# Recognizing a loop-rich surface on (R)-specific enoyl-CoA hydratase

A surface built mostly from loops poses a mixed chemical problem. Exposed rings offer nonpolar area to cover, but they lie among charged side chains and backbone groups that give up their water at a cost. The site considered here, on a bacterial (R)-specific enoyl-CoA hydratase, is such a surface, and its designed partner is a helical minibinder of 91 residues.

Target sequence: MKKIKVGETYTQDVRYTQANVDMFAKISGDNNPIHIDADYASKTPFGKPIVHGFFAGAIFSKVFGTQWPGEGTIYMFQDMAFLAPVFVENDYIAKFEVIEINEEKHRGVIKCTLEDHQGKIIITGQAKLMHKEKF

Starting binder: SKFYEALATDFFSAFVFSGSEEEVIKMMENNVERAVKENFSLEEAEALYKTFKNMYDFFKKNEKEYSKEFLETVKKLAEKAKKILEEKKAQ

Every structure and outcome here comes from prediction, and nothing has been measured. Each candidate is built on the current lead, initially the starting binder, and compared with it.

## Ala8Leu

The Ala8Leu candidate, altered in helix 1, is far inferior by the score. The binder's alanine rests against target Phe46 and Phe87, whereas the leucine version has no reliable predicted placement. The space beside these rings probably admits little more than a methyl group.

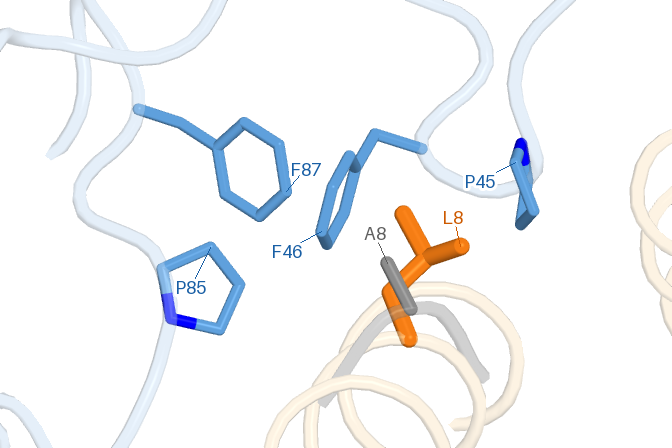
Ala8Leu beside target Phe46 and Phe87, with the old side chain gray, the new one orange and target residues blue. In every panel, a dashed line is a polar contact in that particular model; some don't hold up in repeat predictions, and the text doesn't count them.

## Glu5Trp

Glu5Trp, also in helix 1, proves far inferior by the score. Glutamate forms a salt bridge with target Lys48, hydrogen-bonds to Asn90 and lies against Phe87. With tryptophan the arrangement becomes uncertain, plausibly because a bulky, neutral ring cannot reproduce those polar links.

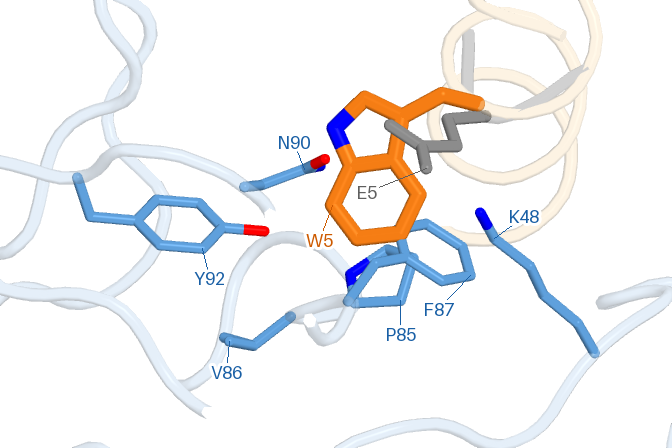
Glu5Trp, overlaid on the lead's pose, near target Lys48, Phe87 and Asn90.

## Phe12Ile

By the score, Phe12Ile in helix 1 is far inferior to the current lead. Phenylalanine reaches target Phe46 and the stretch from Phe82 to Pro85. Isoleucine yields no dependable complex, suggesting that a shorter, branched side chain cannot span this patch.

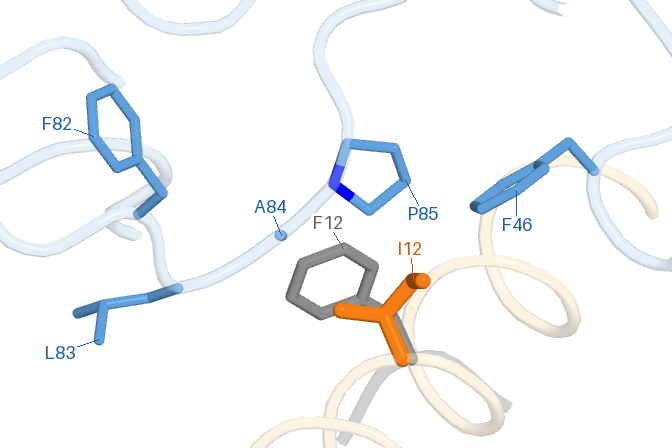
Phe12Ile among target Phe46, Phe82, Leu83, Ala84 and Pro85.

## Thr9Val and Asn54Tyr

Pairing Thr9Val in helix 1 with Asn54Tyr in helix 3 gives a candidate far inferior by the score. Threonine touches target Lys120, while asparagine hydrogen-bonds to the backbone of target Ser42 and Thr44 and rests against Lys43 and Thr44. The candidate cannot be placed with confidence, and either change could be responsible.

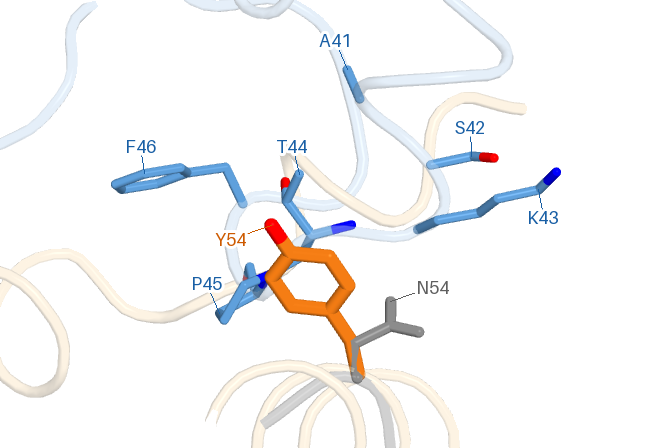
Asn54Tyr, superimposed on the lead's pose, beside target Ser42, Lys43 and Thr44.

## Asn54Glu

Asn54Glu alone is far inferior by the score, and its position on the target is unresolved. Asparagine's amide can donate hydrogen bonds to backbone carbonyls, whereas a carboxylate cannot. The target backbone at Ser42 and Thr44 may need a donor of just this reach.

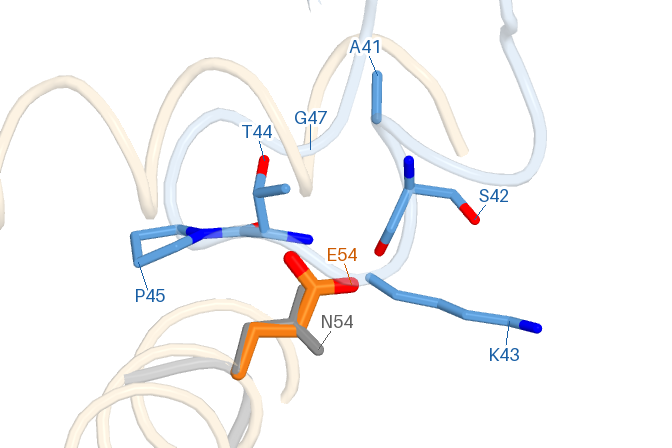
Asn54Glu, laid onto the lead's pose, near target Ser42, Lys43 and Thr44.

## Met27Phe

In helix 2, Met27Phe is far inferior by the score. Methionine has no consistent contact with the target, so the contacts do not explain why this candidate lacks a credible placement. A rigid ring might disturb the binder's own packing.

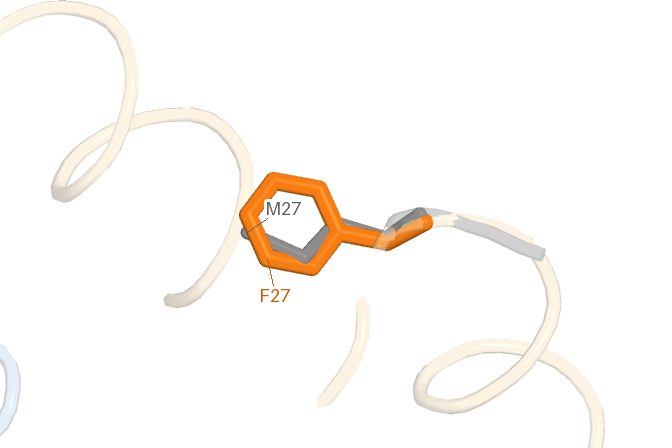
Met27Phe, with no target residue near enough to be drawn.

## Phe17Leu

Phe17Leu in helix 1 is superior by the score and becomes the current lead. Phenylalanine contacts target Phe82 and Leu83, while leucine keeps only Leu83. Losing a contact does not itself explain the gain, though a smaller, more flexible nonpolar group may settle here more easily.

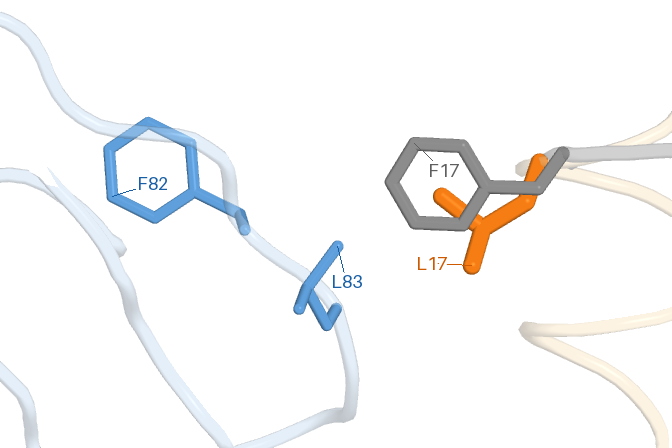
Phe17Leu next to target Phe82 and Leu83.

## Asn54Thr

Made on the lead carrying Leu17, Asn54Thr is far inferior by the score. No trustworthy complex emerges. Threonine can donate a hydrogen bond, but its hydroxyl sits closer to the helix and probably cannot bridge the target backbone at Ser42 and Thr44 as asparagine does.

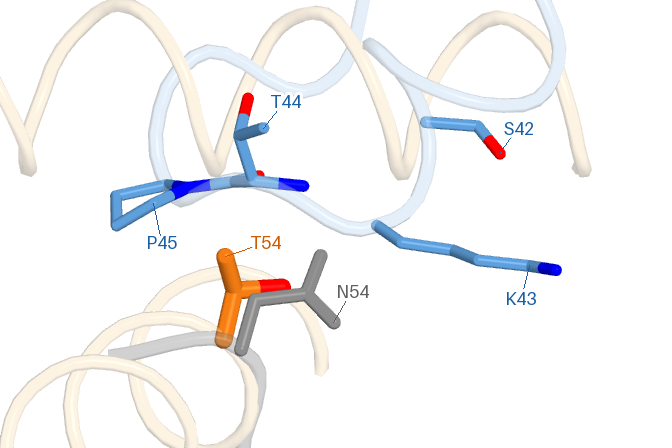
Asn54Thr, overlaid on the lead's pose, alongside target Ser42 through Pro45.

## Phe12Trp and Ser13Glu

Together, Phe12Trp and Ser13Glu in helix 1 are superior by the score, and both pass into the lead. Tryptophan retains phenylalanine's contacts and adds a hydrogen bond to the backbone of target Phe82, as its indole NH allows. Serine only grazes target Leu83, whereas glutamate forms a salt bridge with target Lys120. Either new link could contribute, and this candidate cannot separate them.

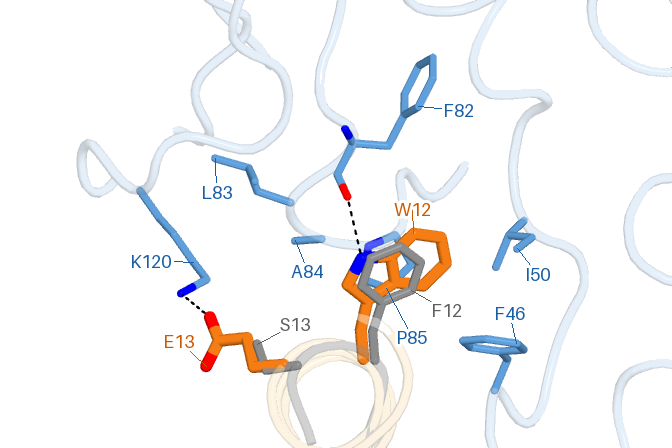
Phe12Trp and Ser13Glu with target Phe46, Phe82 through Pro85, and Lys120.

## Ala8Val

Ala8Val leaves the design far inferior by the score. Valine still meets target Phe46 and Phe87, but binder Lys2 loses its hydrogen bond to target Asn90. The added bulk may nudge helix 1 out of position, consistent with the result for leucine, and valine is also less suited to helices than alanine.

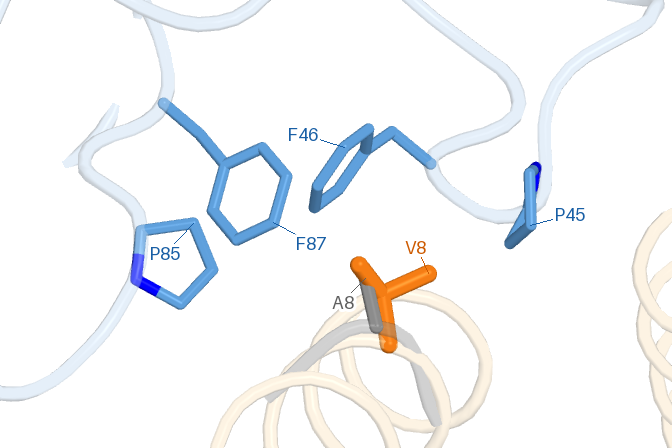
Ala8Val near target Pro45, Phe46, Pro85 and Phe87.

## Glu13Trp

The candidate with Glu13Trp is far inferior by the score. It trades the salt bridge with target Lys120 for a hydrogen bond to the backbone of target Leu83. A complementary charge appears to suit this spot better than a large ring, even one that finds a polar partner.

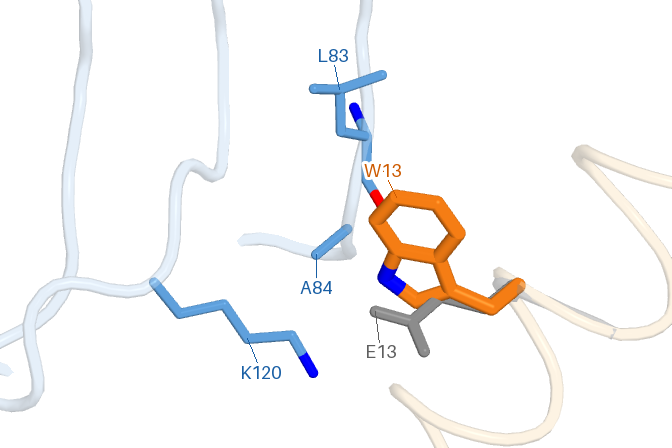
Glu13Trp beside target Leu83, Ala84 and Lys120.

## Thr51Phe

Thr51Phe in helix 3 is far superior by the score and is carried forward. Threonine scarcely reaches target Pro45, while phenylalanine lies against it, a pairing common between aromatic and proline rings. Binder Tyr4 also gains a hydrogen bond to the backbone of target Pro45 and a contact with Phe46. The benefit may therefore include better seating of both helices around this loop.

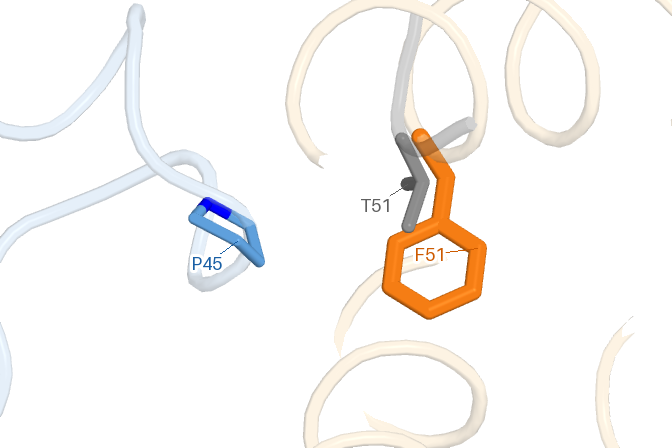
Thr51Phe next to target Pro45.

## Glu5Ser and Asn54Ala

On the lead that now includes Phe51, Glu5Ser with Asn54Ala is far inferior by the score. Serine keeps the contact with target Phe87 but lacks glutamate's links to Lys48 and Asn90. Alanine forfeits asparagine's backbone hydrogen bonds and merely brushes target Lys43, Thr44 and Pro45. Binder Lys2 also releases target Asn90. These polar losses probably matter, though each change's share is unknown.

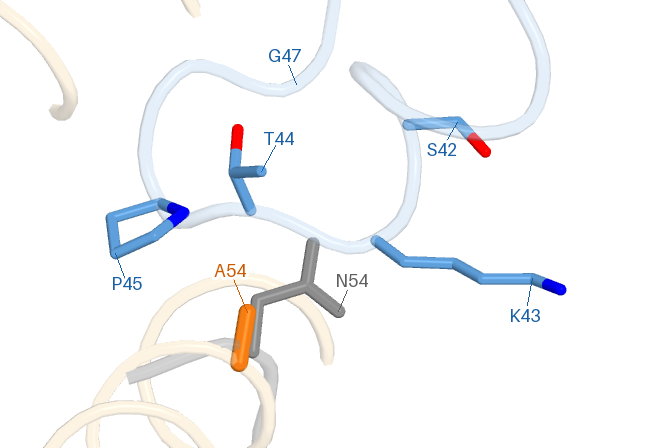
Asn54Ala facing target Ser42, Lys43, Thr44 and Pro45.

## Lys2Thr and Glu13Trp

Combining Lys2Thr and Glu13Trp in helix 1 makes a candidate inferior by the score. Lysine's hydrogen bond to target Asn90 and glutamate's salt bridge with target Lys120 both disappear, and neither replacement holds a stable contact. Since Glu13Trp is unfavorable alone in an earlier lead, the effect of Lys2Thr remains open.

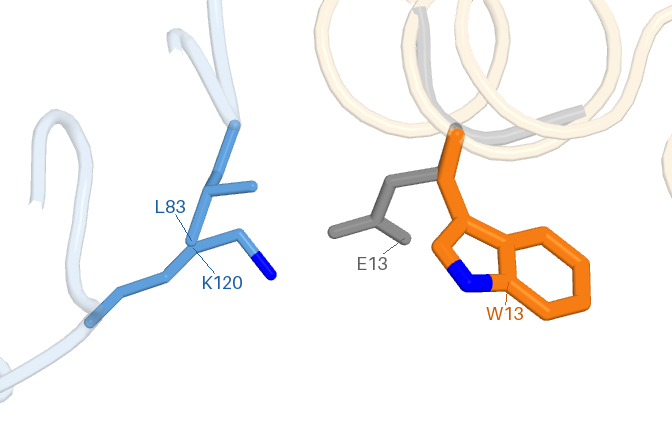
Glu13Trp with target Leu83 and Lys120.

## Glu5Val and Asn54Trp

By the score, Glu5Val with Asn54Trp is far inferior. The prediction offers no reliable arrangement to inspect. Valine cannot replace glutamate's charge beside target Lys48, and tryptophan may be too large for asparagine's place by target Ser42 and Thr44, but these possible costs cannot be told apart.

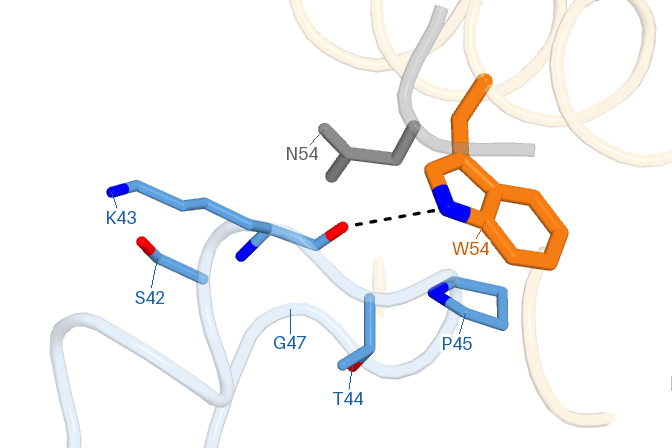
Asn54Trp near target Ser42 through Pro45 and Gly47.

## Phe51Leu and Phe58Trp

The helix 3 changes Phe51Leu and Phe58Trp are jointly inferior by the score. Both positions contact target Pro45 before and after. Elsewhere, binder Tyr4 gains packing against that proline, while binder Ala8 loses contact with target Phe87. Redistributing bulk may tilt the binder, though neither change can be singled out.

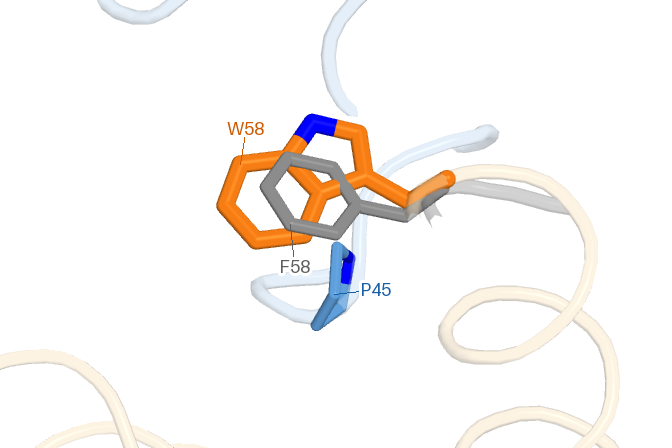
Phe58Trp beside target Pro45.

## Lys50Arg

Lys50Arg in helix 3 is roughly equivalent by the score, so the current lead keeps lysine. Lysine skims target Ser42, whereas arginine hydrogen-bonds to the backbone of target Gly47. The added bond brings no evident advantage, perhaps because it only replaces one made with water.

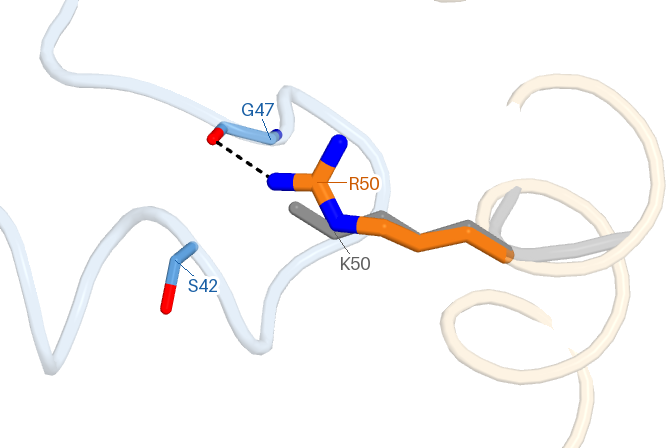
Lys50Arg near target Ser42 and Gly47.

## The design with Phe12Trp, Ser13Glu, Phe17Leu and Thr51Phe

The best design of the series carries these four changes. It is far superior to the starting binder by the score, and its interface is predicted with confidence.

Final binder: SKFYEALATDFWEAFVLSGSEEEVIKMMENNVERAVKENFSLEEAEALYKFFKNMYDFFKKNEKEYSKEFLETVKKLAEKAKKILEEKKAQ

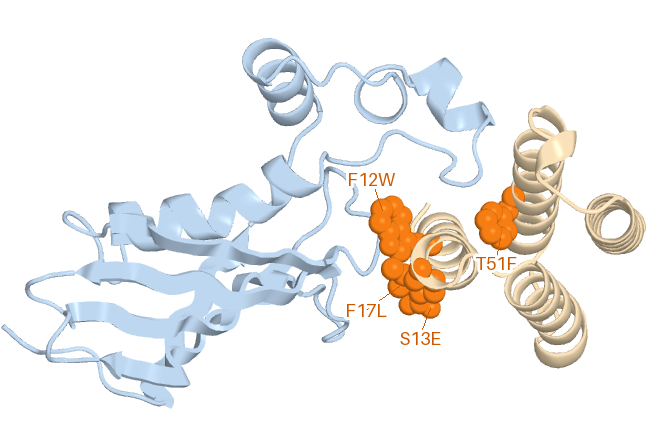
The whole final complex, with the target pale blue, the binder pale orange and side chains that differ from the start as orange spheres.

## What this target asks of a binder

The predictions favor two helices that cover the target's exposed rings. Binder Phe11, Phe51, Met55 and Phe58 gather around target Pro45, while binder Tyr4 bonds to its backbone. Binder position 12 suits a broad aromatic side chain spanning target Phe46 and Phe82 through Pro85. Smaller groups are preferred nearby, with alanine at binder position 8 and leucine over phenylalanine at 17.

Around this nonpolar center, the favored polar groups match their partners in reach and charge. These are binder Asn54 for the backbone of target Ser42 and Thr44, binder Glu5 for target Lys48 and Asn90, and binder Glu13 for target Lys120.

For predicted binding, the binder changes to avoid are enlarging Ala8, replacing Asn54, exchanging Glu5 or Glu13 for a bulky neutral ring, and putting isoleucine at position 12 or phenylalanine at 27. An extra hydrogen bond is no assurance of improvement, so each change is best judged together with the contacts it displaces.